The target is a bacterial DksA C4-type domain-containing protein: MRLELQAELFSRYPNVFRKPGKRRITFEIMDCAEEIVRDDTAPIDERGIECGDGWFAIIDRLSCACENEIELLISRGVDKTLWPRVAQIKEKLCGLRFYVNGQISDQLRSQILQAVDDEGESYRTCELCGAAGRLREGSWLRTYCDNCDAEFVANRRHSAH

The starting design is a 93-residue minibinder: SLRSLLKGADPSKLSEEEKKQLYEELVAAAEKIYGGDKSIVDSVKLFAVSVVKGGEEARRIYASDYITEQVLDLAEDNPEFREGLLAFLQRFQ

The predicted pose of the binder on its target:
């Protein structure tokens, strides 16, 4: 995704795209108690958003939903280490991946699945331009509209030399 | 497939003692292979507890989709770890 679009998302949703911090996670299994303190540095921090611009509107909507949940968690005094935080956003196998660490509601998880699931919105949205798209099969599995697919195919023929 | 076993995983038939043993076995497999990388071992611990406790709440608290994908990628890249993860997940069927 272009740096300008990423900067816009990060500016709009500063809590869900916040810088990594340390997380403290505790649990017990019978008499086994564990405490994990880890650095939350993730692919989003090192590589940004690893998909085309065409999914910007989907990512904006999901990020907004996450930020709205964080506002509720703030009003309830929930600890910042439990707030949702984006760990990775990428294209994989023609679809959007939108990975979030932390506590998310069933409603937010359902909204994410409506975009990223095998029958989800990202599989019907051109990754490059955001128009209606479909799975393009071949050596480069992608979700493109007809125009972007035609341009991609033409550019591959010229670039093969 | 590992994803099918993960989707079908149900800890409700297991005793607390069995849950502890399975947690320790998977973590021991990860420590044997990846013991020099605390971040990897911690991700396996978080994944393991999410399966052992079960349900959507445990998955949200301990193992996000990112942690789950990281653990599945480790199994894809390493056959010895894949065998350990397979053995772990099959106990929850």
């Amino acid at each position: 995704m272009r740096l300008e679009l990423q900067a816009e998302l990060f500016s709009r949703y500063p809590n869900v795209f916040r810088k990594p911090g340390k997380r403290r996670i505790t649990f017990e299994i019978m008499d086994c108690a564990e405490e994990i303190v880890r650095d939350d540095t993730a692919p989003i921090d090192e590589r940004g958003i690893e998909c085309g611009d065409g999914w910007f509107a989907i990512i904006d909507r999901l990020s907004c939903a996450c930020e709205n949940e964080i506002e509720l968690l703030i009003s309830r005094g929930v600890d910042k280490t439990l707030w949702p935080r984006v760990a990775q956003i990428k294209e994989k196998l023609c679809g959007l991946r939108f990975y979030v660490n932390g506590q998310i509601s069933d409603q937010l998880r359902s909204q994410i699945l409506q975009a990223v699931d095998d029958e989800g919105e990202s599989y019907r949205t051109c990754e490059l331009c955001g128009a209606a798209g479909r799975l393009r099969e071949g050596s480069w599995l992608r979700t493109y509209c007809d125009n972007c697919d035609a341009e991609f195919v033409a550019n591959r023929r010229h670039s093969a030399h | 497939s590992l994803r099918s076993l993960l989707k079908g995983a149900d800890p409700s038939k297991l005793s607390e003692e069995e849950k502890k043993q399975l947690y320790e076995e998977l973590v021991a497999a990860a420590e044997k292979i990846y013991g020099g990388d605390k971040s990897i071992v911690d991700s396996v611990k978080l994944f393991a507890v999410s399966v052992v406790k079960g349900g959507e709440e445990a998955r949200r608290i301990y193992a996000s989709d990112y942690i789950t994908e990281q653990v599945l990628d480790l199994a894809e890249d390493n056959p010895e770890f894949r065998e350990g993860l397979l053995a772990f997940l099959q106990r929850f069927q």

At the site, the target's strands present hydrophobic I25, F27, I29 and I36 alongside charged E34 and R38, facing binder helices 2 to 4. Binder helix 5 meets a patch including target Y99, K92 and R109. All structures and binding effects here, however plausible, are computed rather than measured. Each mutant is compared with the parent sequence, the best design so far.

L46Q changes a helix 3 leucine that packs against target I25, I36 and R38. Carrying it, the binder is predicted to bind better, and it becomes the parent sequence. Q46 keeps I25 and hydrogen-bonds to target R38, as binder S39 now does too. A polar partner for the arginine probably outweighs the lost packing.

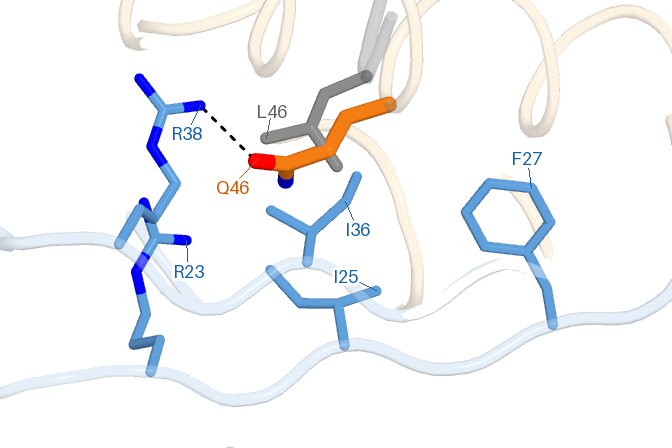
L46Q near target I25, I36 and R38, with the old side chain gray, the new one orange and target residues blue. In every panel, a dashed line is a polar contact in that particular model; the text goes by what most predictions agree on, which may be fewer bonds.

Q46Y and V49F alter that glutamine and a helix 3 valine resting on target F27 and I29. As a result, much predicted affinity is lost. Both rings reach F27, but the hydrogen bond from position 46 to R38 disappears, as do backbone bonds involving binder K38 and S39. Together the rings may be too bulky.

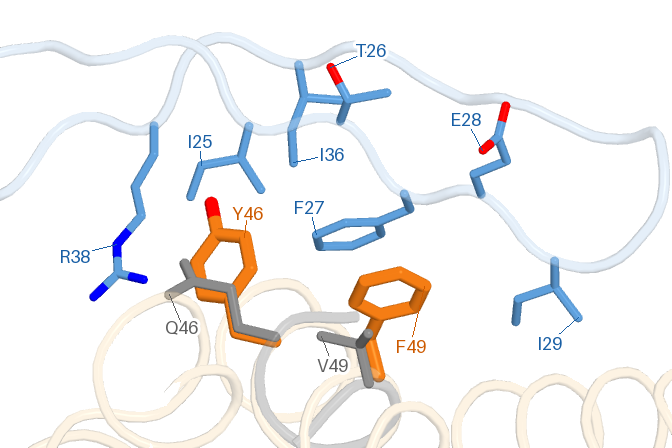
Q46Y and V49F near target F27, I29, I36 and R38.

Y23L replaces a helix 2 tyrosine lying against target F27, I29 and E34, while R60L replaces a helix 4 arginine that grazes target Q103. This mutant is expected to associate far less readily than the parent sequence. L23 only brushes I29, and L60 finds no lasting partner. Losing the ring is the likelier cause, though neither mutation is tested alone.

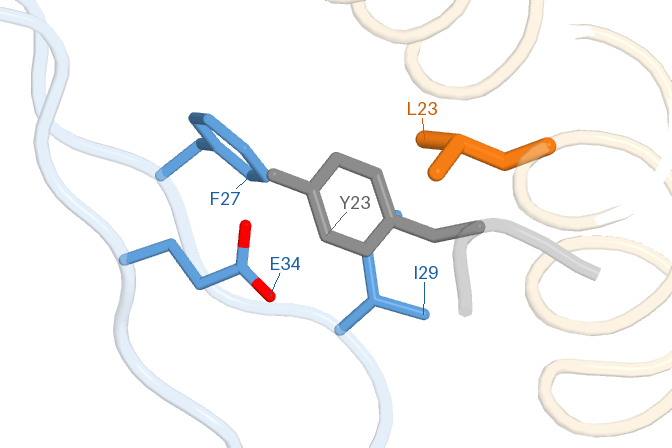
Y23L near target F27, I29 and E34.

K45M changes a helix 3 lysine that packs on target I36. Once it is introduced, modelled binding becomes weaker. Methionine still touches I36, but binder V49 and V52 lose target I29. The charge may matter, since K45 pairs with target E34 in the starting model.

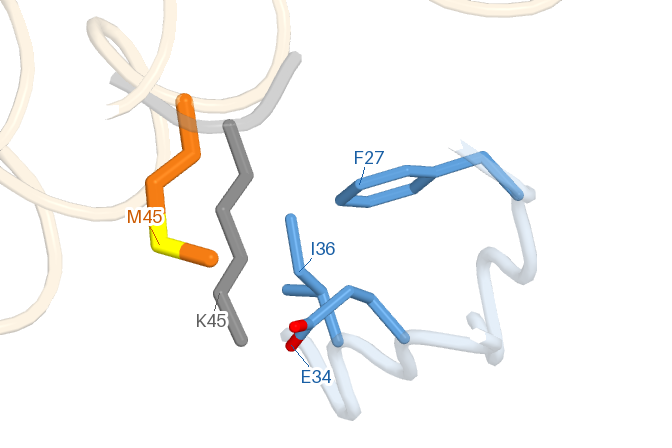
K45M near target F27, E34 and I36.

S43L replaces a helix 3 serine hydrogen-bonded to target R38. Carrying it, the modelled complex appears less stable. Leucine makes no steady contact, and binder S39 also loses its bonds to R38, suggesting that these polar contacts support one another.

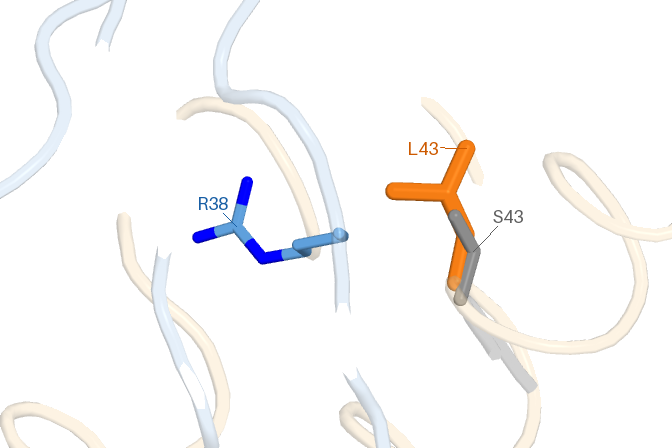
S43L near target R38.

Y23E revisits the tyrosine on target F27, I29 and E34, and D65N changes a helix 5 aspartate salt-bridged to target R109. With both, predicted binding is greatly impaired. The binder shifts, E23 scarcely reaches I29, and N65 hydrogen-bonds to R109 and packs on target I104. Losing the ring again seems costly, but the missing salt bridge could contribute.

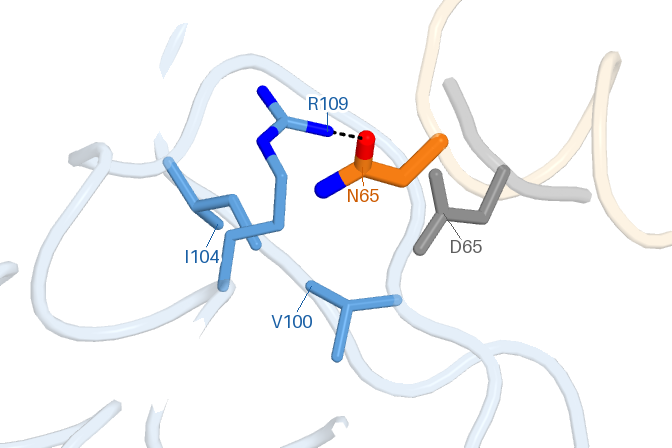
D65N near target V100, I104 and R109.

E56Y replaces a helix 4 glutamate close to the like charge of target D106. Predicted affinity is neither appreciably gained nor lost, and the parent sequence stays. Tyrosine finds no steady partner, and the repulsion it removes was presumably mild.

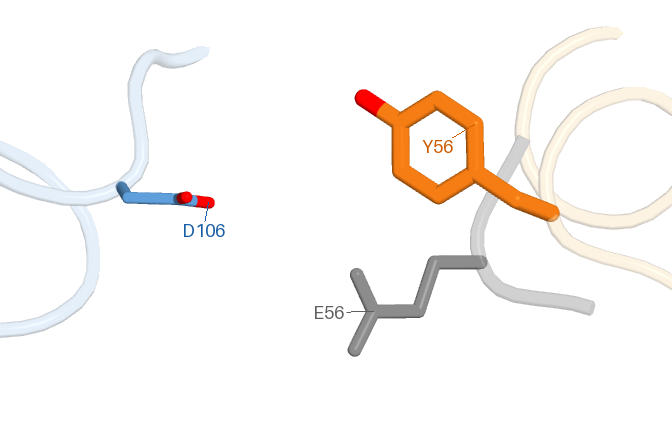
E56Y near target D106.

K53L changes a helix 3 lysine hydrogen-bonded to the backbone of target E28, and I67L changes a helix 5 residue that skims target R38 and N101. The mutant is predicted to associate less readily. L53 cannot supply the hydrogen bond, a plausible cost, while L67 remains marginal.

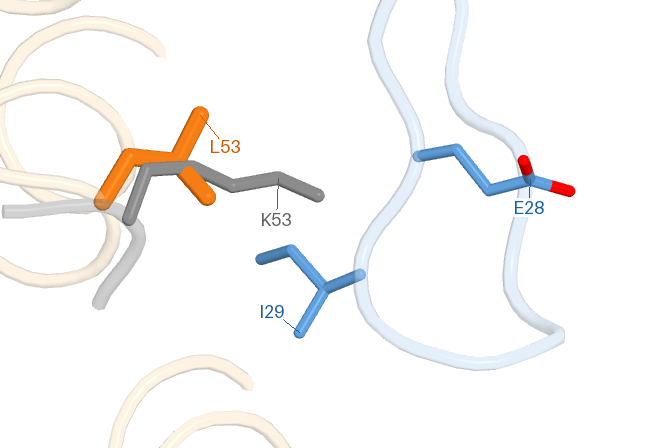
K53L near target E28 and I29.

K53M tries methionine in place of the same lysine, again with I67L. Once both are introduced, the design becomes a weaker binder in the model. M53 holds no steady contact, and binder V49 loses target I29. Both replacements for K53 forfeit the E28 bond, but the shared I67L could also explain both results.

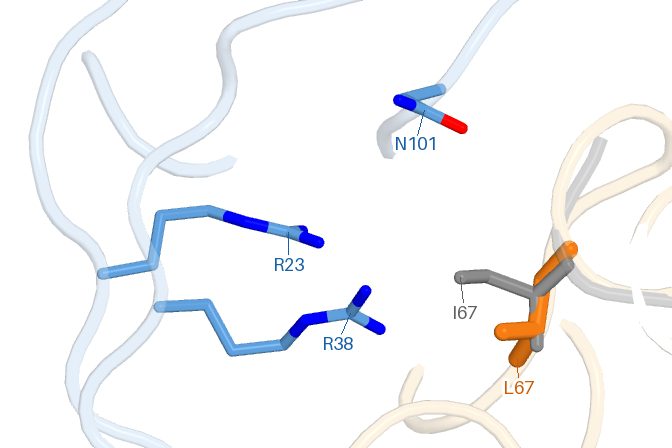
I67L near target R38 and N101.

E17D shortens a helix 2 residue touching target M30, while D73E lengthens a helix 5 residue that currently lacks a steady partner. Carrying both, the modelled complex appears more stable, and this becomes the parent sequence. D17 still touches M30, whereas E73 forms salt bridges with target K90 and K92 and a hydrogen bond with Y99. The extra reach probably explains the gain, though it is not isolated.

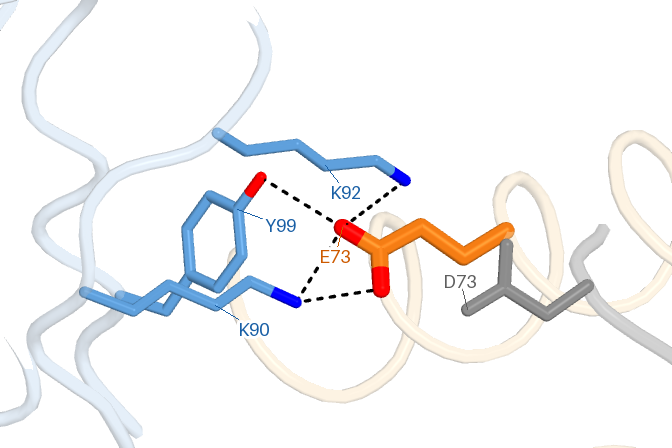
D73E near target K90, K92 and Y99.

D17R reverses the charge beside target M30, and I61K changes a helix 4 residue with no steady target contact. With these, the binder is predicted to improve, and both are carried forward. R17 merely grazes M30 and K61 has no lasting partner, so the contacts do not explain the gain.

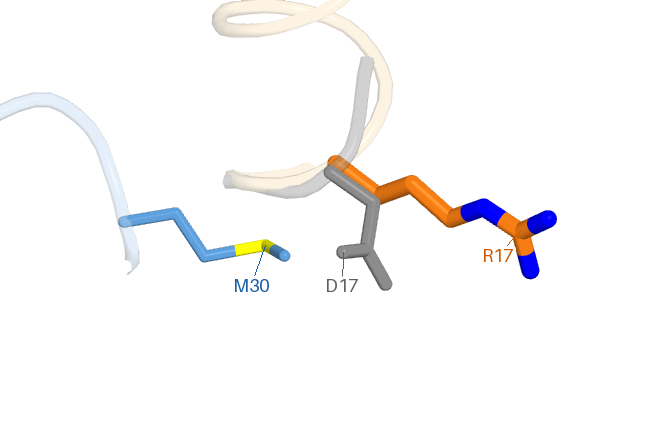
D17R near target M30.

Q46L restores leucine where glutamine touches target I25 and bonds to R38. As a result, predicted affinity is lost. Leucine packs on I25 and I36, but binder residues 46 and S39 both lose their bonds to R38. This mirrors L46Q and supports the value of those bonds.

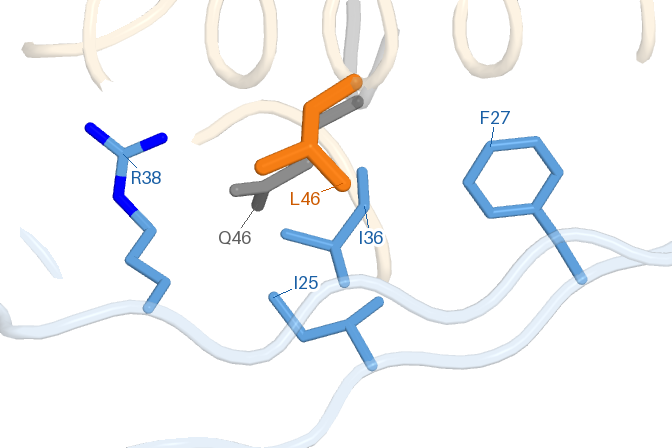
Q46L near target I25, I36 and R38.

D42E lengthens a helix 3 aspartate lying against target I36 and R38. It comes with Y66L, which replaces a helix 5 tyrosine nestled among target A42, P43, A87, Y99 and N101, its backbone bonded to V100. The mutant is expected to associate far less readily. The model cannot place it reliably, so new contacts are unknown. Losing so extensively packed a ring is a likely cause, but D42E may share the blame.

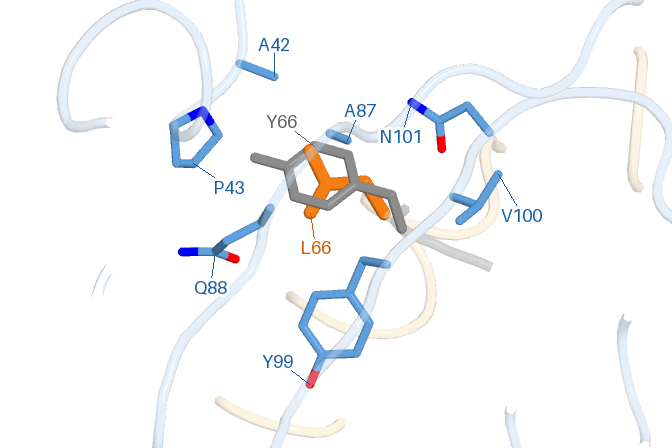
Y66L near target P43, A87, Y99 and N101.

K38D reverses the charge of a helix 3 lysine hydrogen-bonded to the backbone of target V37. Once it is introduced, predicted binding weakens. Aspartate makes no steady contact, and binder S39 and D42 lose their hold on target R38. The lysine may help seat this part of the helix.

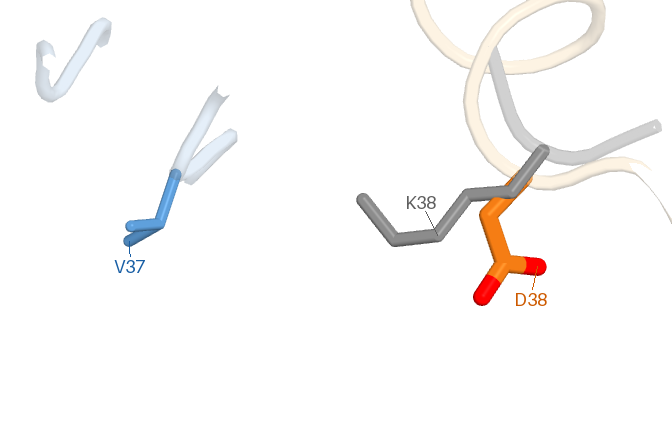
K38D near target V37.

V49Y enlarges the valine on target F27 and I29, and E76W replaces a helix 5 glutamate salt-bridged to target K92. Carrying both, the modelled complex appears less stable. Y49 adds a hydrogen bond to the E28 backbone, but W76 finds no partner, and the salt bridge between binder K20 and target D31 disappears. Crowding, lost charge pairs or both could be responsible.

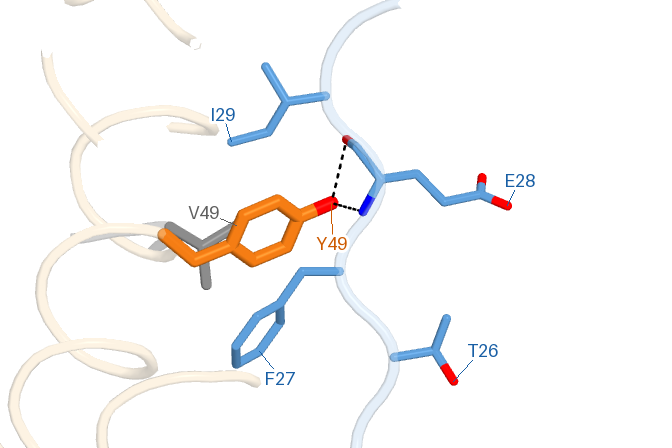
V49Y near target F27, E28 and I29.

The best design carries E17R, L46Q, I61K and D73E, and is predicted to bind far better than the starting design: SLRSLLKGADPSKLSEREKKQLYEELVAAAEKIYGGDKSIVDSVKQFAVSVVKGGEEARRKYASDYITEQVLELAEDNPEFREGLLAFLQRFQ

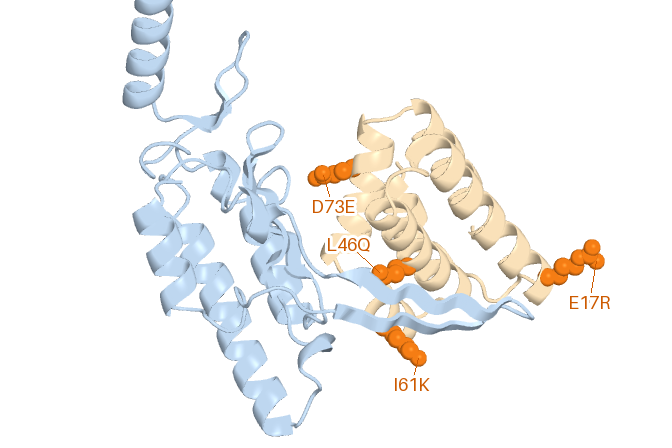
The final complex, with the target pale blue, the binder pale orange and side chains that differ from the start as orange spheres.

The predictions favor a binder that covers the target's hydrophobic strand residues while satisfying the polar groups around them. Binder Y23, V49, V52 and Y62 together cover target I25, F27 and I29, and Y66 packs among target P43, A87 and Y99. Aromatic rings at 23 and 66 and a compact side chain at 49 look preferable, although those positions were only changed in paired mutations.

The clearest preference is for polar partners around target R38, supplied by binder S39, S43 and Q46; avoid leucine at 43 or 46. Lysines are favored at binder 38 and 45, and probably at 53. On helix 5, acidic side chains appear to suit the target's basic residues, with D65 facing R109, E73 reaching K90, K92 and R97, and E76 and D77 facing K92. Above all, the predictions argue against trading these hydrogen bonds and charge pairs for hydrophobic bulk.